Biochemist: A methionine on a loop, amid arginines and hydrophobic side chains, marks this site on shikimate kinase from a Candidatus Bathyarchaeota archaeon.

The target sequence: MDRRRAQRRYHVQCSIGCIGGYEALNIALYGFMGVGKTTTGKLLATRLNYEFIDMDTEIEKRMGMPISDVFRVHGEKKFRQIEAQLVEELSRRDRLVIACGGGAIADPDNAEALRGSAKMVYLTASIEEIIRRTSLDNSRPLLDVPNPTEVASSLLEKRKPVYLQYAEATVDTTGRTPDEIALTIMEELK

The starting 64-residue minibinder, our first reference: MNRAYLNLIKKFIFRAYDYAEFFESEAFELFKKAAEANSGDEEFRKVYELAKAIREKYLKERAQ

The predicted pose of the binder on its target:
Amino acid sequence: MDRRRAQRRYHVQCSIGCIGGYEALNIALYGFMGVGKTTTGKLLATRLNYEFIDMDTEIEKRMGMPISDVFRVHGEKKFRQIEAQLVEELSRRDRLVIACGGGAIADPDNAEALRGSAKMVYLTASIEEIIRRTSLDNSRPLLDVPNPTEVASSLLEKRKPVYLQYAEATVDTTGRTPDEIALTIMEELK
Amino acid sequence: MNRAYLNLIKKFIFRAYDYAEFFESEAFELFKKAAEANSGDEEFRKVYELAKAIREKYLKERAQ
Repeated sequence: MDRRRAQRRYHVQCSIGCIGGYEALNIALYGFMGVGKTTTGKLLATRLNYEFIDMDTEIEKRMGMPISDVFRVHGEKKFRQIEAQLVEELSRRDRLVIACGGGAIADPDNAEALRGSAKMVYLTASIEEIIRRTSLDNSRPLLDVPNPTEVASSLLEKRKPVYLQYAEATVDTTGRTPDEIALTIMEELK
Repeated sequence: MNRAYLNLIKKFIFRAYDYAEFFESEAFELFKKAAEANSGDEEFRKVYELAKAIREKYLKERAQ
């Protein structure tokens, strides 16, 4: 028996072959900031022998500037044009783990293109975990500042309906390592 | 805790394409008031000026 052939077949069947839709050969990770899309996505791609693509990194590379400068210099319309172009390109490929920008799903054309080529995985976390992961430094007081939990919660609530609309799997990342999350995603997509 | 708020706002700015609604929200108005109350904090002022510049561009584009 060919050990290399058996190993390759087992790996693919455990990761993808248990999913009823072989047509959807990509995995798209999306969700709010601080949920670990990039770190989890890299580990997941390694475990599946897939390529990892971070949409934000690709857009910054194409534009030659940080996202904040893209908005400041070129505006939202140009950014959305480049984003849509990238979605189209990725949707024609397979065996990718894609870390999506959160706004990409808000465009129905992008969301439908990704859904047609990928399993859609919504990563969530508690607001407290999001704040913890985004940074902490309490070296001096600031006056009249809102609670960061309240601000993050308000913006997440606005996004939640569209995130839930497209989720084929929802994975809570609170209190989990990126590797544990990657294994959970693989299990959910069986 | 206090710097957690500023770090969160930096994340909204660096990922403005994800969170453009921040610039039209009550959260931005609260940030504006906080920046006014903390005008002596150089980092806070710089972050606010960047956020304000991005917001002005965003609103101008939508008015067209």

Structural biologist: Every structure and change in binding here is predicted, not measured.

Biochemist: Is p.Tyr5Met+p.Lys57Val beneficial, detrimental or neutral?

Structural biologist: Neutral, by prediction. Met5 keeps target Val145, Pro146 and Val151 but loses Pro148, while Val57 keeps target Arg72 but loses His74 and Gly75. Binder Arg62's salt bridge to target Glu76 also goes, apparently at little cost. Only improvements carry forward, so the reference stands.

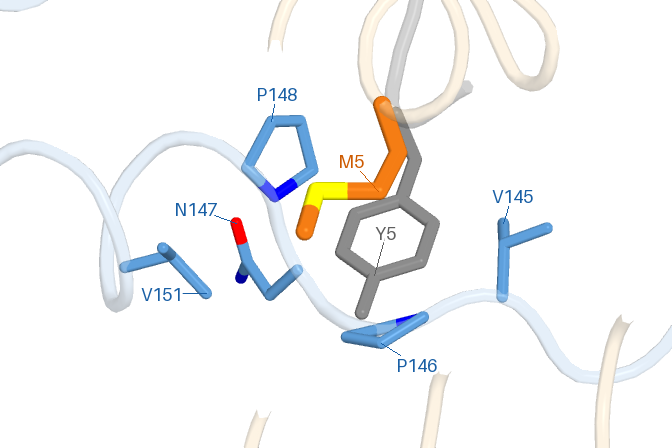
Mutation p.Tyr5Met, old side chain gray and new orange, with target residues including Val145, Pro146 and Pro148 in blue. Each close-up shows one of several predicted models, with close polar atoms joined by dashes; the text goes by what most predictions agree on, which may be fewer bonds.

Biochemist: How does binding shift, if at all, with p.Asp18Glu?

Structural biologist: It isn't predicted to shift. Binder Asp18 lies against target Gly101 and Gly102, hydrogen-bonding to the Gly102 and Gly103 backbones. Glutamate loses the Gly103 bond but avoids the like charge of target Asp56, perhaps an even trade.

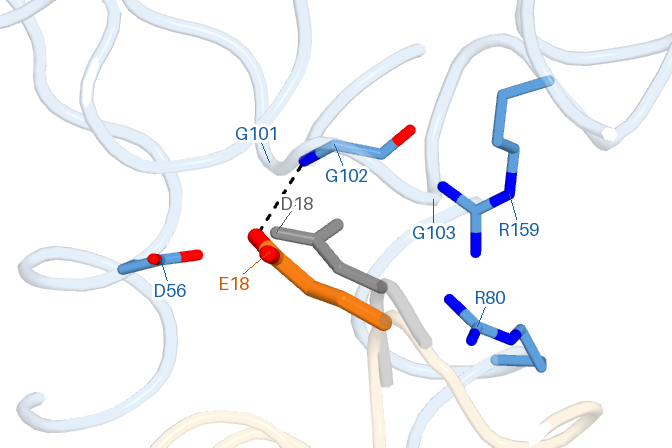
Mutation p.Asp18Glu with target Asp56 and Gly101 to Gly103.

Biochemist: What's the outcome of p.Asp18Ser?

Structural biologist: No meaningful predicted shift. Serine gives up the glycine contacts, and binder Tyr19 loses its hydrogen bond to target Met33. New bonds from the binder's backbone to target Arg140 and Arg80 may compensate.

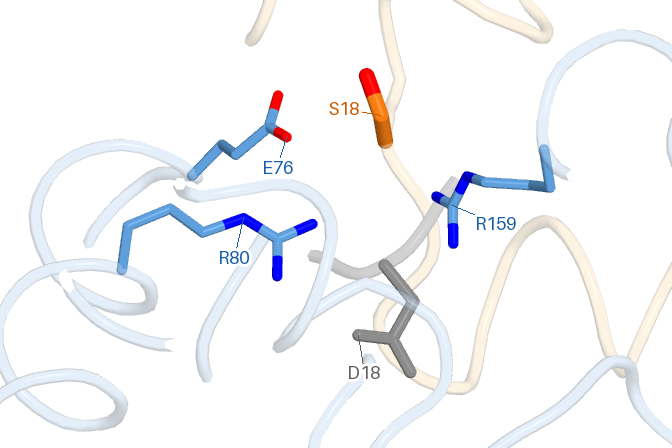
Mutation p.Asp18Ser, the old binder overlaid on the new pose, with target Glu76, Arg80 and Arg159.

Biochemist: Will p.Tyr19Phe bind worse?

Structural biologist: No, about equally, as modelled. The ring still meets target Phe32 and Arg159, so the lost contact and hydrogen bond with target Met33 look dispensable.

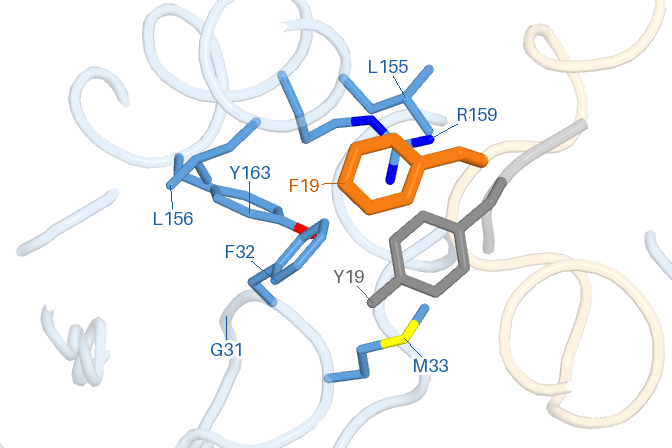
Mutation p.Tyr19Phe with target Phe32, Met33 and Arg159.

Biochemist: Where does p.Asp41Asn fall: stronger, weaker or no change?

Structural biologist: No change is expected. This binder loop residue only grazes target Leu142, and asparagine finds no lasting partner.

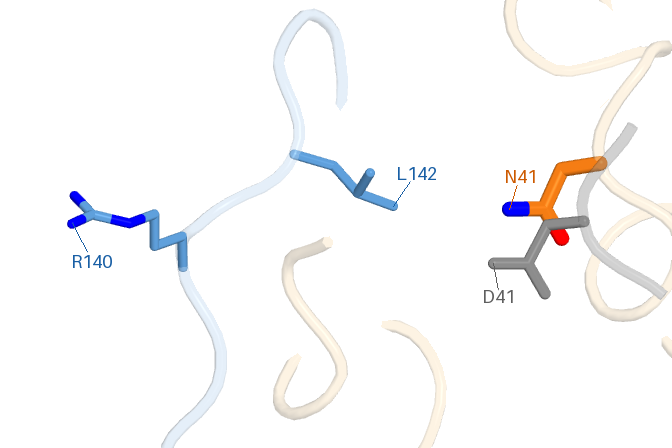
Mutation p.Asp41Asn with target Arg140 and Leu142.

Biochemist: Does p.Asn38Trp+p.Glu61Arg make a better binder?

Structural biologist: No, a worse one, by prediction. In the reference, Asn38 rests on target Leu142, and Glu61 hydrogen-bonds to the backbone of target Glu76 and Lys77. Tryptophan may crowd, and arginine cannot accept hydrogen bonds as a carboxylate does. The mutant has no reliable pose, and neither mutation is isolated.

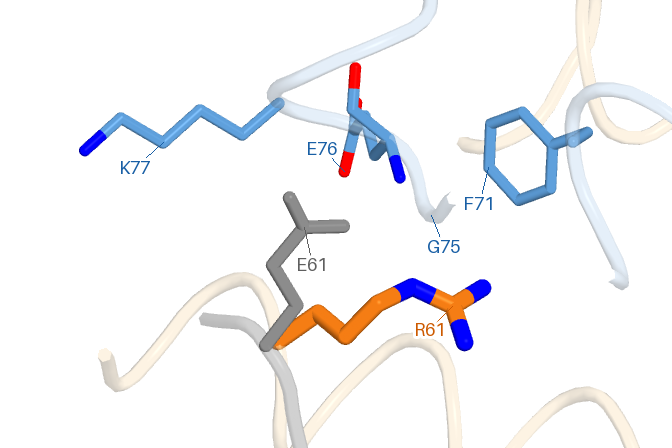
Mutation p.Glu61Arg with target Gly75, Glu76 and Lys77.

Biochemist: Which label fits p.Asp18Gln: beneficial, detrimental or neutral?

Structural biologist: Neutral, as computed. Glutamine keeps the bonds to target Gly102 and Gly103 and replaces the like-charge pairing with target Asp56 by a hydrogen bond. That looks favorable, yet brings no clear gain.

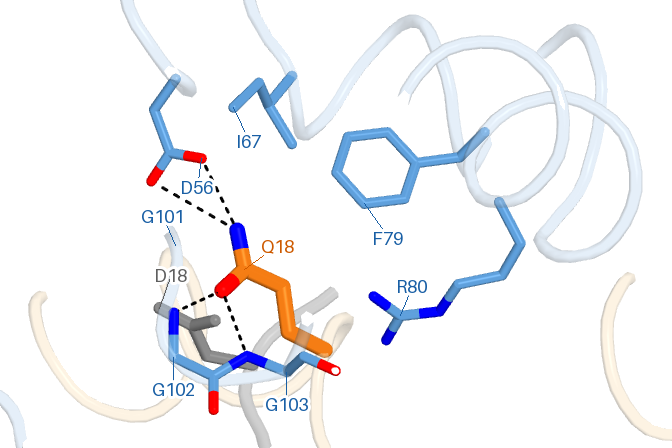
Mutation p.Asp18Gln with target Asp56, Arg80, Gly102 and Gly103.

Biochemist: Does binding shift with p.Tyr19Glu+p.Glu61Lys?

Structural biologist: It is predicted to shift downward, with the pose uncertain. An acid replaces the ring against target Phe32 and Met33, and binder position 61 turns positive beside target Lys77. Either could be responsible.

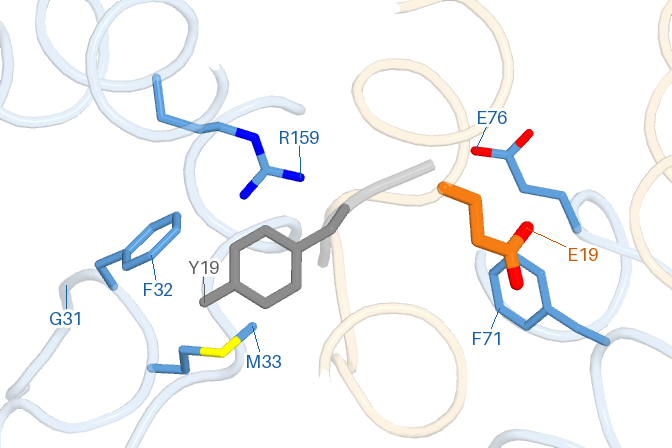
Mutation p.Tyr19Glu, overlaid on the earlier pose, with target Phe32, Met33 and Arg159.

Biochemist: What comes of p.Phe12Gln+p.Glu61Lys?

Structural biologist: A large predicted reduction. Binder Phe12 covers target Met33 and Leu155, which polar glutamine probably suits poorly. But the mutant cannot be placed reliably, and the charge reversal may share the blame.

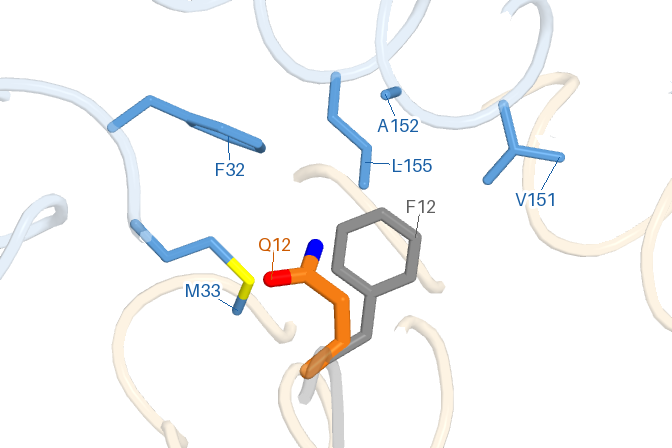
Mutation p.Phe12Gln with target Met33, Val151 and Leu155.

Biochemist: Is p.Phe14Glu going to bind worse?

Structural biologist: No, far better, by prediction, and it becomes the reference. Phe14 leans only on polar target Ser68, which glutamate merely brushes. Elsewhere, binder Met1 gains target Ile131, binder Arg3 bonds to the target Arg140 backbone, and binder Tyr58 reaches target Phe71. An acid may suit this polar spot in an arginine-rich site, though no salt bridge appears.

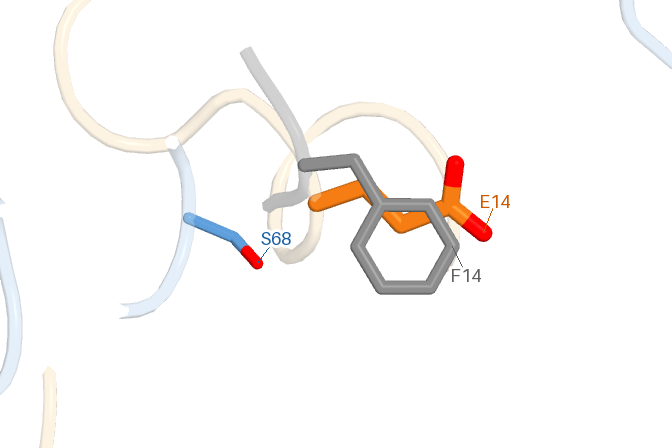
Mutation p.Phe14Glu with target Ser68.

Biochemist: Sort p.Leu8His: stronger, weaker or unchanged?

Structural biologist: Weaker, as modelled. Leu8 nestles among target Ile131, Pro148, Val151 and Ala152. Histidine trades Pro148 and Val151 for target Phe32 and Met33, and binder Tyr5 and Phe12 each lose some packing. A polar ring probably fits this hydrophobic patch less well.

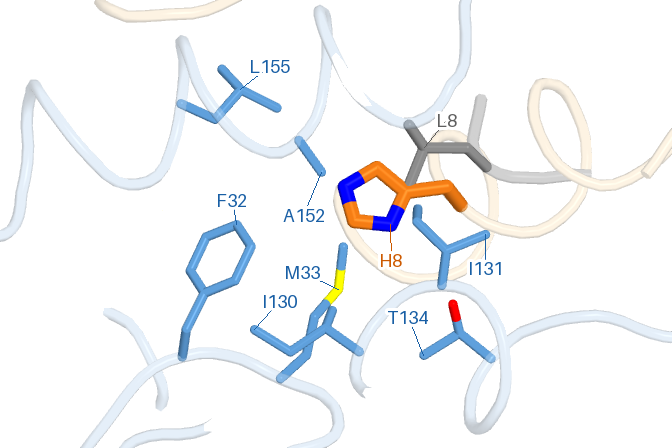
Mutation p.Leu8His with target Phe32, Met33, Ile131 and Ala152.

Biochemist: Does p.Tyr17Gly improve the binder?

Structural biologist: Yes, it is predicted to, and it joins p.Phe14Glu in the reference. Tyrosine's hydrogen bond to target Asp56 and packing against Ile67 and Phe79 vanish, while the backbone bond to target Arg80 survives. Binder Ala53 and Ile54 gain contact with target Arg72, so removing bulk may let the fourth helix settle.

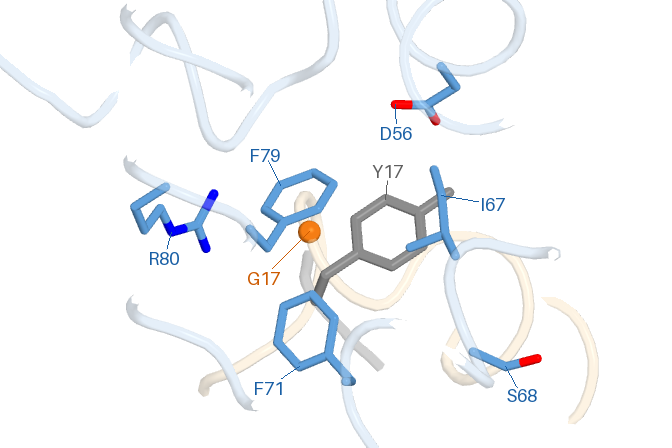
Mutation p.Tyr17Gly with target Asp56, Ile67, Phe79 and Arg80.

Biochemist: Would you call p.Glu14Asp+p.Ala16Val beneficial, detrimental or neutral?

Structural biologist: Neutral, in the prediction. Binder position 14 stays acidic and peripheral. Val16 keeps target Phe71 and adds Ile67, but binder Ile54 loses Phe71, possibly cancelling the gain.

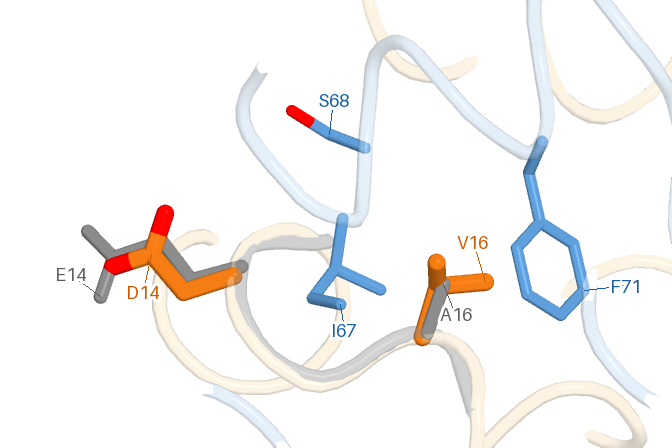
Mutations p.Glu14Asp+p.Ala16Val with target Ile67, Ser68 and Phe71.

Biochemist: Which way, if any, does p.Ile13Val+p.Leu30Glu shift binding?

Structural biologist: Upward, by prediction, so both enter the reference. Before and after, binder positions 13 and 30 only skim target Ser68 and Pro146, respectively. Binder Asn2 gains target Pro141, and binder Leu8 gains target Ile131. The local contacts don't explain the gain, and neither mutation alone can be credited.

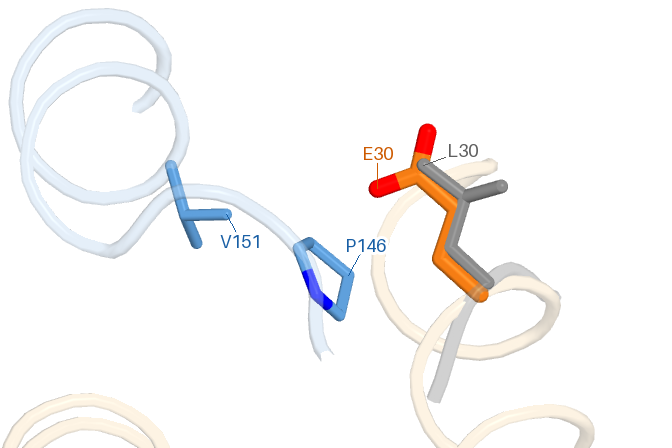
Mutation p.Leu30Glu with target Pro146 and Val151.

Biochemist: What's the binding outcome of p.Tyr5Leu+p.Asp18His?

Structural biologist: A large computed reduction, without a trustworthy pose. Leucine may cover target Val145, Pro146 and Pro148 less well than tyrosine, or histidine's ring may crowd the target glycines. Both positions tolerate other replacements, so the cause stays open.

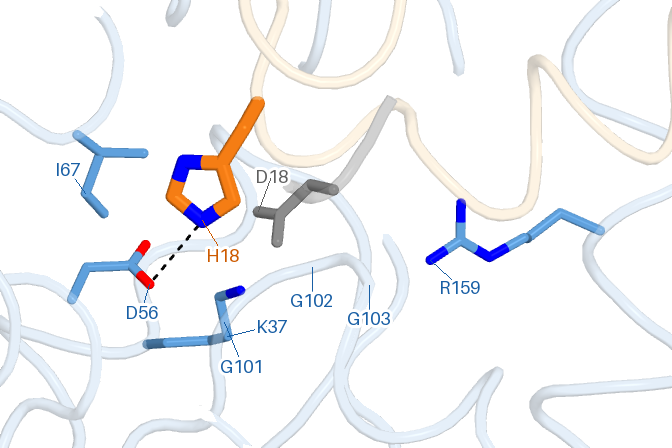
Mutation p.Asp18His with target Asp56, Gly101 to Gly103 and Arg159.

Biochemist: Will p.Val13Ser+p.Glu43Met bind worse?

Structural biologist: Yes, far worse, by prediction. Val13 hardly reaches target Ser68, Glu43 has no consistent partner, and the mutant's placement is unresolved, so contacts offer no explanation. The binder's own fold might suffer.

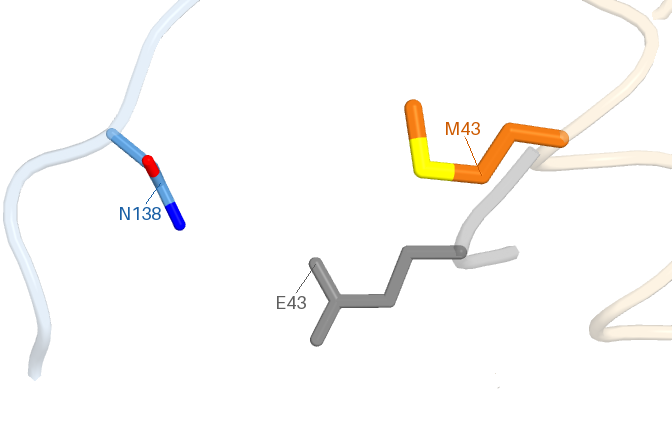
Mutation p.Glu43Met, overlaid on the earlier pose, with target Asn138.

Biochemist: Which design is best overall?

Structural biologist: The one carrying p.Ile13Val+p.Phe14Glu+p.Tyr17Gly+p.Leu30Glu, predicted to bind far better than the start, with a confidently modelled interface.

Its sequence: MNRAYLNLIKKFVERAGDYAEFFESEAFEEFKKAAEANSGDEEFRKVYELAKAIREKYLKERAQ

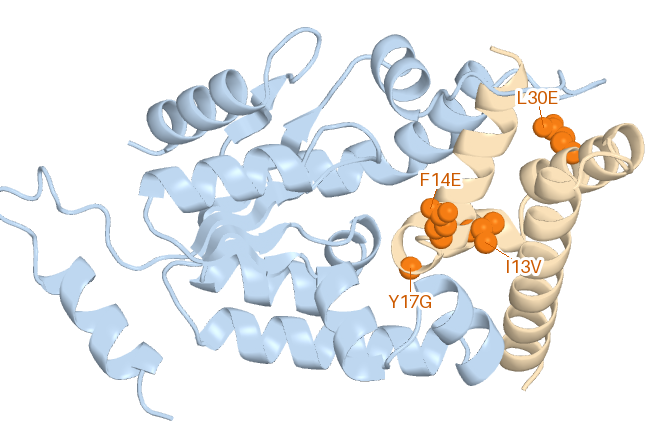
The final complex, target pale blue and binder pale orange, with side chains differing from the start as orange spheres.

Biochemist: So what does this target want from a binder?

Structural biologist: The predictions favor hydrophobic binder residues against the target surface formed by Phe32, Met33, Ile131, Val151 and Leu155: leucine at 8 and, less certainly, phenylalanine at 12 and either tyrosine or phenylalanine at 19. Polar contacts complete the interface. Binder Asp18 meets the target glycines, though glutamate, serine and glutamine serve about equally. Binder Glu61 holds the backbone of target Glu76 and Lys77, while binder Glu21 and Arg62 pair with target Arg159 and Glu76, respectively.

In the binder, the predictions also favor an acid over phenylalanine at 14, glycine over tyrosine at 17, and Val13 together with Glu30. They disfavor histidine at 8. From paired mutations only, they caution against a positive charge at 61, polar replacements for the rings at 12 and 19, tryptophan at 38, Leu5 with His18, and Ser13 with Met43.